The target is a RelE/ParE family toxin from a type II toxin-antitoxin system in Periweissella, or possibly one domain of that protein.

Target sequence: MKRKRKFIMYIDSQRHNYFAEYYQQLPKRDRKKMLALMIQIQEINLLIAQRQLWVRRVARDFYELRCYVDRGIMHCAYFFVVNDYYIITNAYLKIDKEQAYQEQLIAEKRKAEWSLTNAN

The starting design was a 65-residue minibinder with two helices facing the toxin: MKKKIETAEEFEDRLAKDFDALIKALTKEDSSKARLKLYDKFSDELSKYFRAFLKENGPDGKDFR

Backbone model:
Amino acid sequence: MKRKRKFIMYIDSQRHNYFAEYYQQLPKRDRKKMLALMIQIQEINLLIAQRQLWVRRVARDFYELRCYVDRGIMHCAYFFVVNDYYIITNAYLKIDKEQAYQEQLIAEKRKAEWSLTNAN
Amino acid sequence: MKKKIETAEEFEDRLAKDFDALIKALTKEDSSKARLKLYDKFSDELSKYFRAFLKENGPDGKDFR
Repeated sequence: MKRKRKFIMYIDSQRHNYFAEYYQQLPKRDRKKMLALMIQIQEINLLIAQRQLWVRRVARDFYELRCYVDRGIMHCAYFFVVNDYYIITNAYLKIDKEQAYQEQLIAEKRKAEWSLTNAN
Repeated sequence: MKKKIETAEEFEDRLAKDFDALIKALTKEDSSKARLKLYDKFSDELSKYFRAFLKENGPDGKDFR
């Protein structure tokens, strides 16, 4: 009813935290902007976040978080929705649509891997 | 006595510090159940801070400039 969803990071079977690896390489300013955006998305809902252009819906329960910083620099992260969680699979610097599509394929693969290990 | 008012920059610094601590804690947890508890604690604490910060500094979102 009023349950907020929470971002969690996909961690694979070899303990790779792909979002953390990208996040930790960012300049301090950009890291803070990504976190603030994630928390704001948690405080509202996906319909409002989509209207604010903070997320782009790519499929049912599958979104691209869009963090614009300046000078056309945008950090993105794909996430899918399961129950009360937004599960972030990967993050990237958005260069063009072709590169973003390659990242989407990675995200879909990781969603499938998550589902196989967390089907219960 | 005047209340301490955290600036947006100070809040953002604290948020980043807490997230770094979460990342380190997640690296040490093998249990997905335990990892979810860490996420829940982090999310609840930050939501509490975020709402308190906006109450003290204005709700219009300019505080993240």

The site spans a strand carrying target residues K6 to M9, the loop after it with I11 and R15, and a helical surface that includes F19, Y23, K32, L35, I39 and E43. All structures and binding effects described here are plausible predictions, and none was measured. Each round mutated the parent sequence, meaning the best binder up to that point.

Round 1 combined L15D, L36Q and L46F, and was predicted to destabilize the complex severely. Binder L15 had rested against target L35 and I39, binder L36 against target I8 and Y85, and binder L46 against target I39. The variant had no reliable docked model. Putting a charge and an amide on hydrophobic surfaces was probably costly, though the three effects could not be separated.

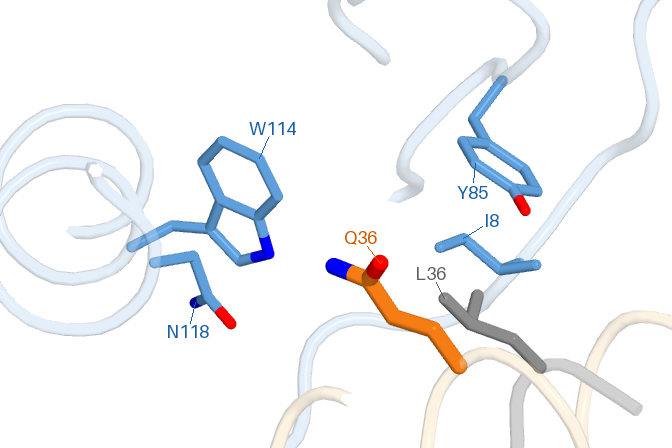
L36Q beside target I8 and Y85, with the old side chain in gray, the new one in orange and target residues in blue. The close-ups each come from a single predicted structure, whose polar contacts are dashed; only those that persist from model to model count as bonds in the text.

Round 2 tried L15F, A16G and Y39F, again with a large predicted destabilization. Binder Y39 had lain against target I8 and M9 and hydrogen-bonded to the M9 backbone, which phenylalanine cannot do without a hydroxyl. Glycine also tends to weaken helices, and a ring at position 15 might not have fitted. With no trustworthy pose, these remained possibilities.

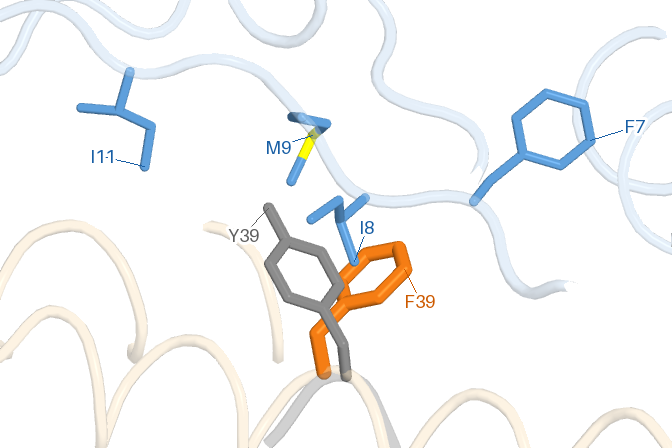
Y39F near target F7, I8, M9 and I11.

In round 3, I23W and L46Q were predicted to destabilize the complex. Binder I23 had sat against target A20, Y23 and Q24, where tryptophan may be too bulky, while glutamine put a polar group in place of the leucine touching target I39. The variant could not be placed with confidence.

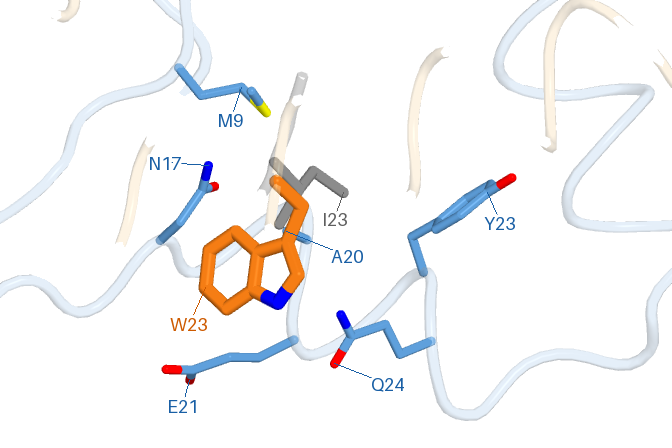
I23W among target M9, A20, Y23 and Q24.

Round 4 made a single mutation, K62L, which was predicted to stabilize the complex. Neither lysine nor leucine held a consistent contact with the target from this position in the binder's tail, so the contacts did not explain the gain. The variant became the parent sequence.

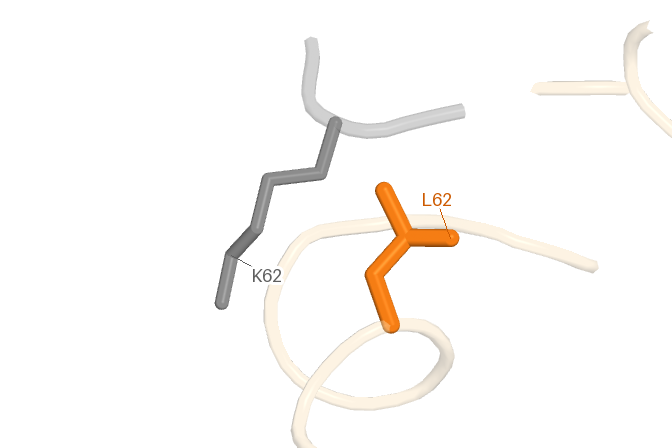
K62L in superimposed models, with no target residue near enough to be drawn.

E12I and R35Q followed in round 5, and the prediction was a much less stable complex with no dependable pose. Binder E12 had leaned on target K32, and binder R35 on target I11. Both replacements shortened the side chain and removed a charge, but which mattered was unclear.

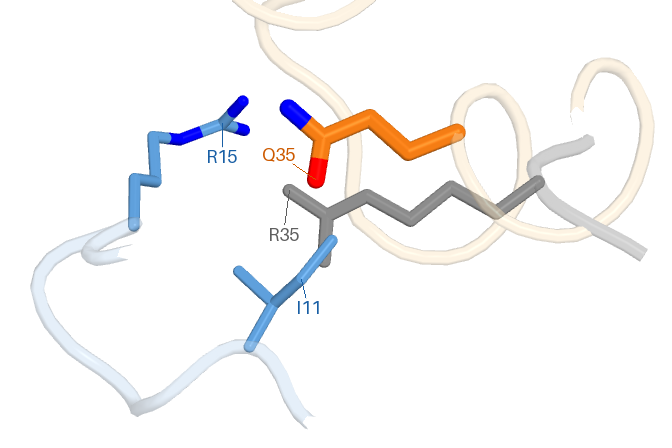
R35Q beside target I11 and R15.

Round 6 paired I23V with F50L and was predicted to destabilize the complex. In the parent, binder I23 reached target M9, A20, Y23 and Q24, whereas valine, one carbon smaller, reached only A20. Leucine at position 50 kept the contact with target E43 and added I39. The thinner packing at position 23 looked the likelier cause.

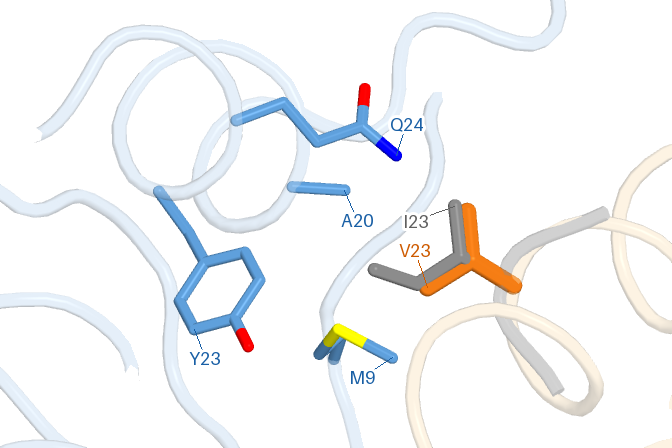
I23V with target M9, A20, Y23 and Q24.

For round 7, the mutations were I23L, K33E and L36F, and a strong destabilization was predicted. Binder L23 kept all of isoleucine's partners, position 33 stayed clear of the target, and F36 touched target I8 as well as Y85. Binder D44 even gained a salt bridge to target K6. The contacts offered no explanation, a reminder that touching more residues need not mean fitting better.

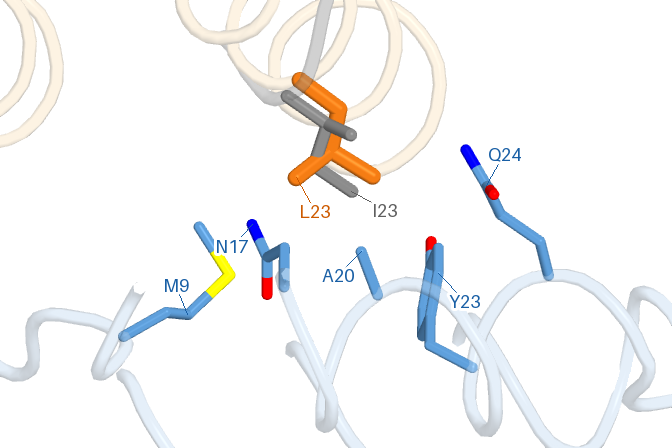
I23L with target M9, A20, Y23 and Q24.

Round 8 introduced A16D and Y39L, which were predicted to destabilize the complex heavily and yielded no convincing binding mode. Binder A16 had only grazed target Y23, K32 and L35, and there may be little room there for a charged group. Leucine at position 39, like phenylalanine, had no way to hydrogen-bond to the target M9 backbone through its side chain.

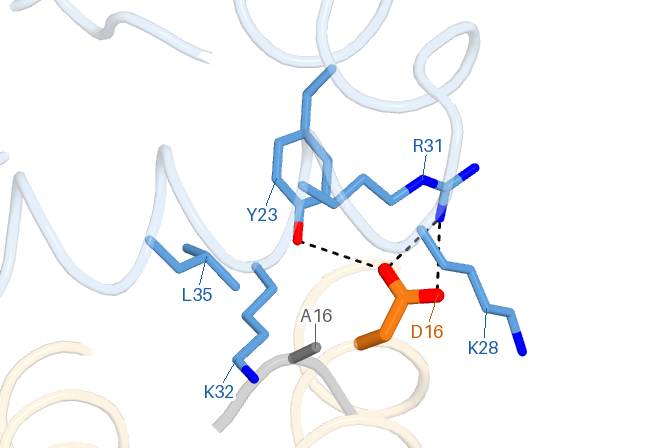
A16D near target Y23, K28, R31, K32 and L35.

With E12D, F19N and I23A, round 9 gave a sharp drop in predicted stability. Binder F19 had nestled among the target's M9, F19, Y23 and L35, with binder I23 one helical turn away. Shrinking both probably emptied a hydrophobic patch, although the shorter acid facing target K32 could have contributed. No pose was reliable enough to check.

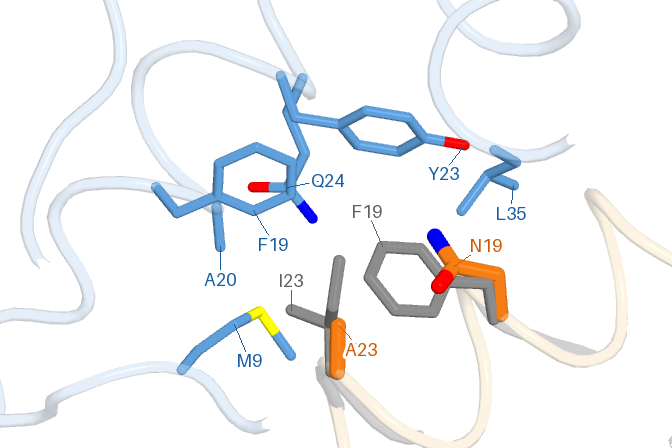
F19N and I23A overlaid on the parent's pose, with target M9, F19, A20, Y23, Q24 and L35.

Round 10 tested D13V and D30N, a pair predicted to destabilize the complex greatly. Binder D13 had formed a salt bridge with target K32, and binder D30 another with target R15. Both charges were removed at once, and the model no longer settled on a position, leaving open whether one bridge mattered more.

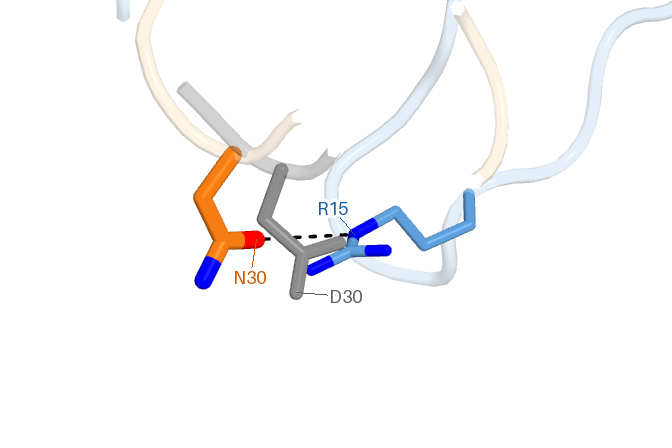
D30N beside target R15.

In round 11 came E9R, L15Q and Y39F, and the complex was predicted to be far less stable, its geometry uncertain. Binder E9 had just brushed target K32, which an arginine might repel. Glutamine replaced the leucine lying on target L35 and I39, and position 39 again lost its hydroxyl. Any of these could have hurt.

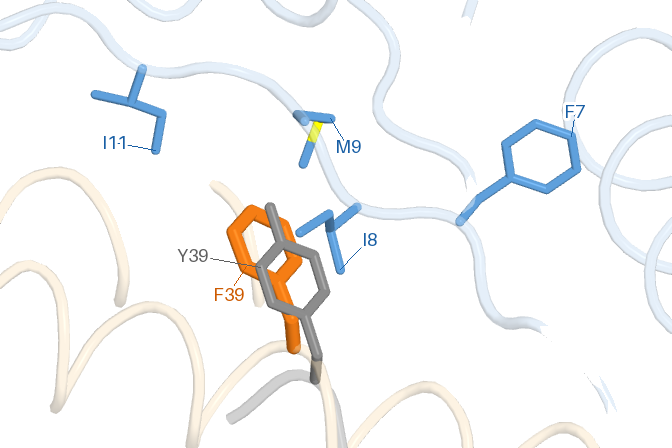
Y39F alongside target F7, I8, M9 and I11.

Round 12 combined E29S and Y39Q, which were predicted to stabilize the complex. Binder Q39 preserved tyrosine's packing on target I8 and M9 and its hydrogen bond to the M9 backbone, suggesting that a polar tip mattered more than a ring. Binder S29 made a backbone hydrogen bond to target R15, where glutamate had made no lasting contact.

The packing also shifted. Binder L26, L36 and D40 picked up target I11, I8 and K6, respectively, while binder L15 lost target I39 and binder I23 lost target M9. Neither mutation could be credited alone, and both entered the parent sequence.

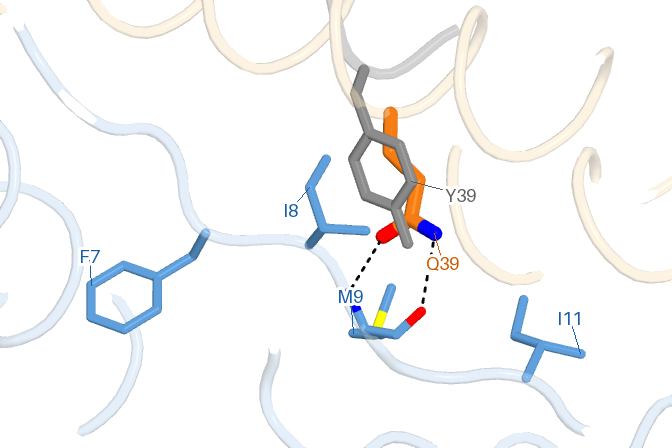
Y39Q with target F7, I8, M9 and I11.

R35E and Q39M, in round 13, were predicted to destabilize the complex. Binder E35 still touched target I11 and removed a positive charge from beside target R15, which should be favorable. Binder M39 kept the packing on target I8 and M9 but lost the backbone hydrogen bond. That loss was the more plausible cause, in line with the phenylalanine and leucine variants.

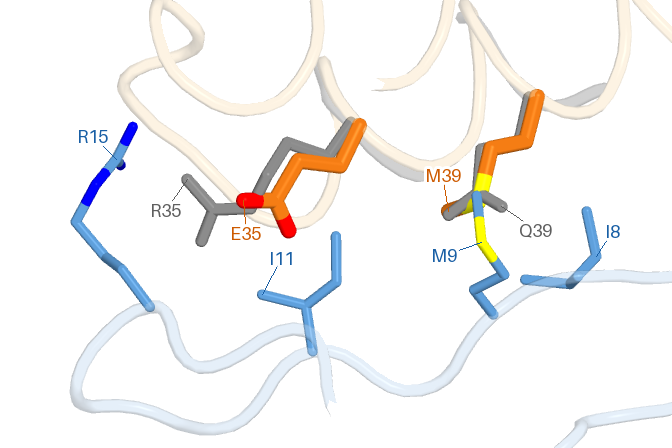
Q39M and R35E near target I8, M9, I11 and R15.

Round 14 brought S29T and F50L, leaving predicted stability about unchanged. Threonine kept the backbone hydrogen bond to target R15, and leucine held on to target I39 and E43 while giving up Q40. This tolerance of F50L strengthened the suspicion that I23V had caused the decline in round 6. The parent sequence was kept.

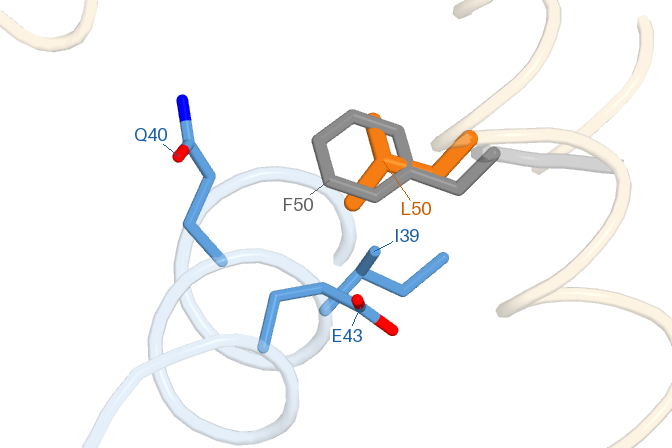
F50L against target I39, Q40 and E43.

Round 15 changed only one residue, L26F, and was predicted to destabilize the complex drastically. Binder L26 had packed against target I11, and with phenylalanine there no credible pose emerged. This loss belonged to a single mutation, probably because the larger, rigid ring did not fit the space leucine had occupied.

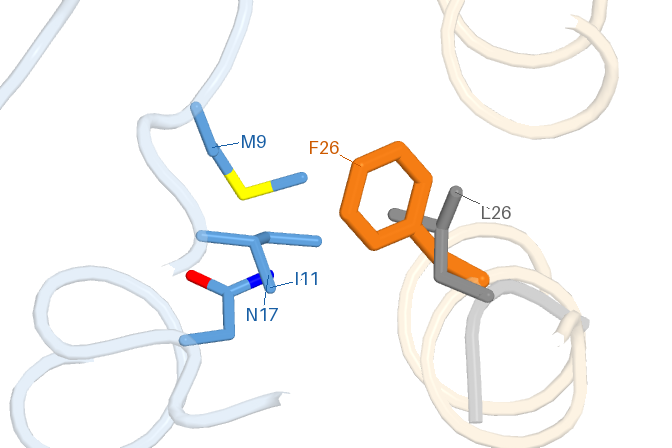
L26F near target M9, I11 and N17.

In round 16, E12K, G61V and R65Q were predicted to stabilize the complex. Binder G61 had no persistent partner, but valine packed against target Q40 and I44 and made a backbone hydrogen bond to Q40. Binder K12 touched target A36 as well as K32, while binder E9 gained a salt bridge to K32 and binder R51 gained packing on target E43. Position 65 merely traded a glancing contact with target W54 for one with A36. Anchoring the tail was an appealing but untested explanation, and all three mutations were carried forward.

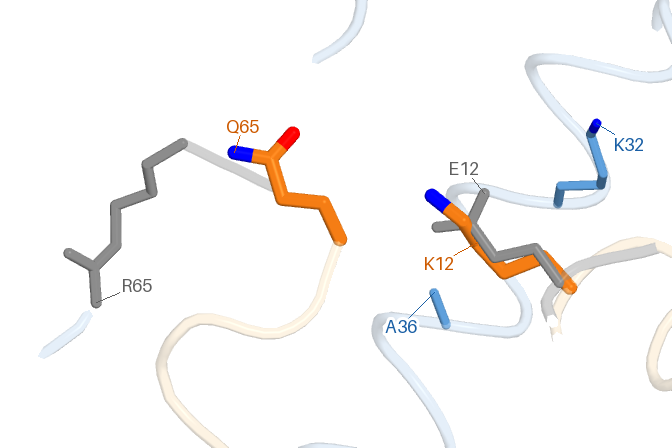
R65Q and E12K in superimposed models, with target K32 and A36.

Round 17 tried D30K and Q65N, with essentially no effect on predicted stability. Binder K30 lost the salt bridge to target R15, and N65 only skimmed target A36 and Q40. The bridge thus appeared dispensable in this parent, hinting that D13V had been the more damaging mutation in round 10. Neither change was retained.

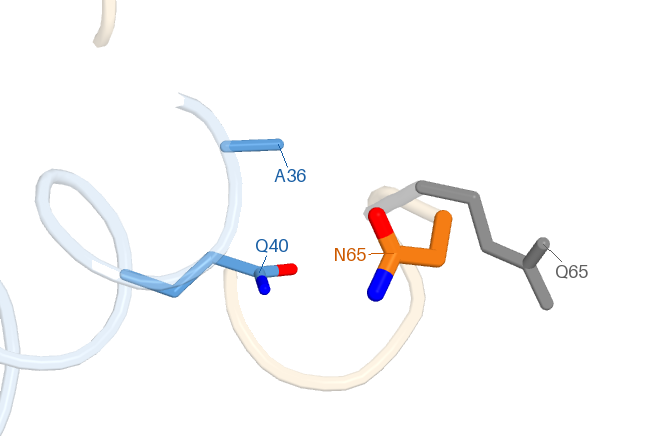
Q65N near target A36 and Q40.

The best design overall was the one from round 16, carrying E12K, E29S, Y39Q, G61V, K62L and R65Q. It was predicted to form a far more stable complex than the starting design, with a confidently modelled interface in which binder L62 now lay against target I44, Q52 and W54.

Final sequence: MKKKIETAEEFKDRLAKDFDALIKALTKSDSSKARLKLQDKFSDELSKYFRAFLKENGPDVLDFQ

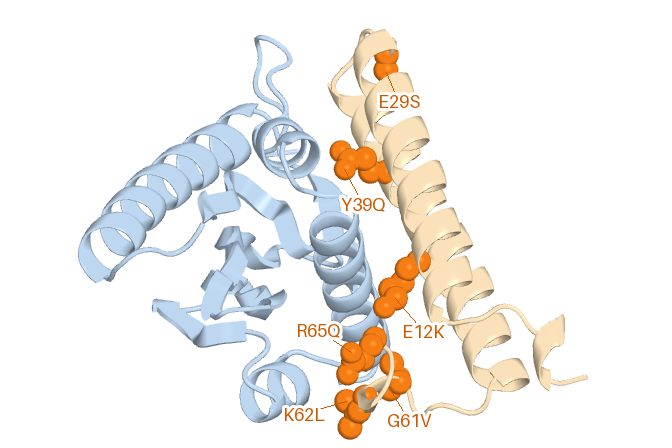
The whole final complex, with the target in pale blue, the binder in pale orange and the side chains that differ from the start as orange spheres.

For this target, the predictions favor a closely fitted hydrophobic face on the binder's first helix: L15 on target L35, F19 among target M9, F19, Y23 and L35, I23 on target A20, Y23 and Q24, and L26 on target I11. On the second helix, they favor leucines at 36 and 46, facing target I8 and I39, and a side chain at 39, such as glutamine, that can both pack and hydrogen-bond to the target M9 backbone. Position 50 appears to accept phenylalanine or leucine.

Around that core, the best model pairs binder E9 and D13 with target K32, binder D40 and D44 with target K6, and binder R51 with target E43. Aliphatic residues at 61 and 62 rest the tail on the surface around target I44.

The clearest thing to avoid is phenylalanine at binder position 26. Less certainly, because these mutations came in groups, the predictions also disfavor polar replacements in the hydrophobic face, resizing I23, changing A16 to glycine or aspartate, removing the charge at 13, and putting a purely hydrophobic side chain at 39.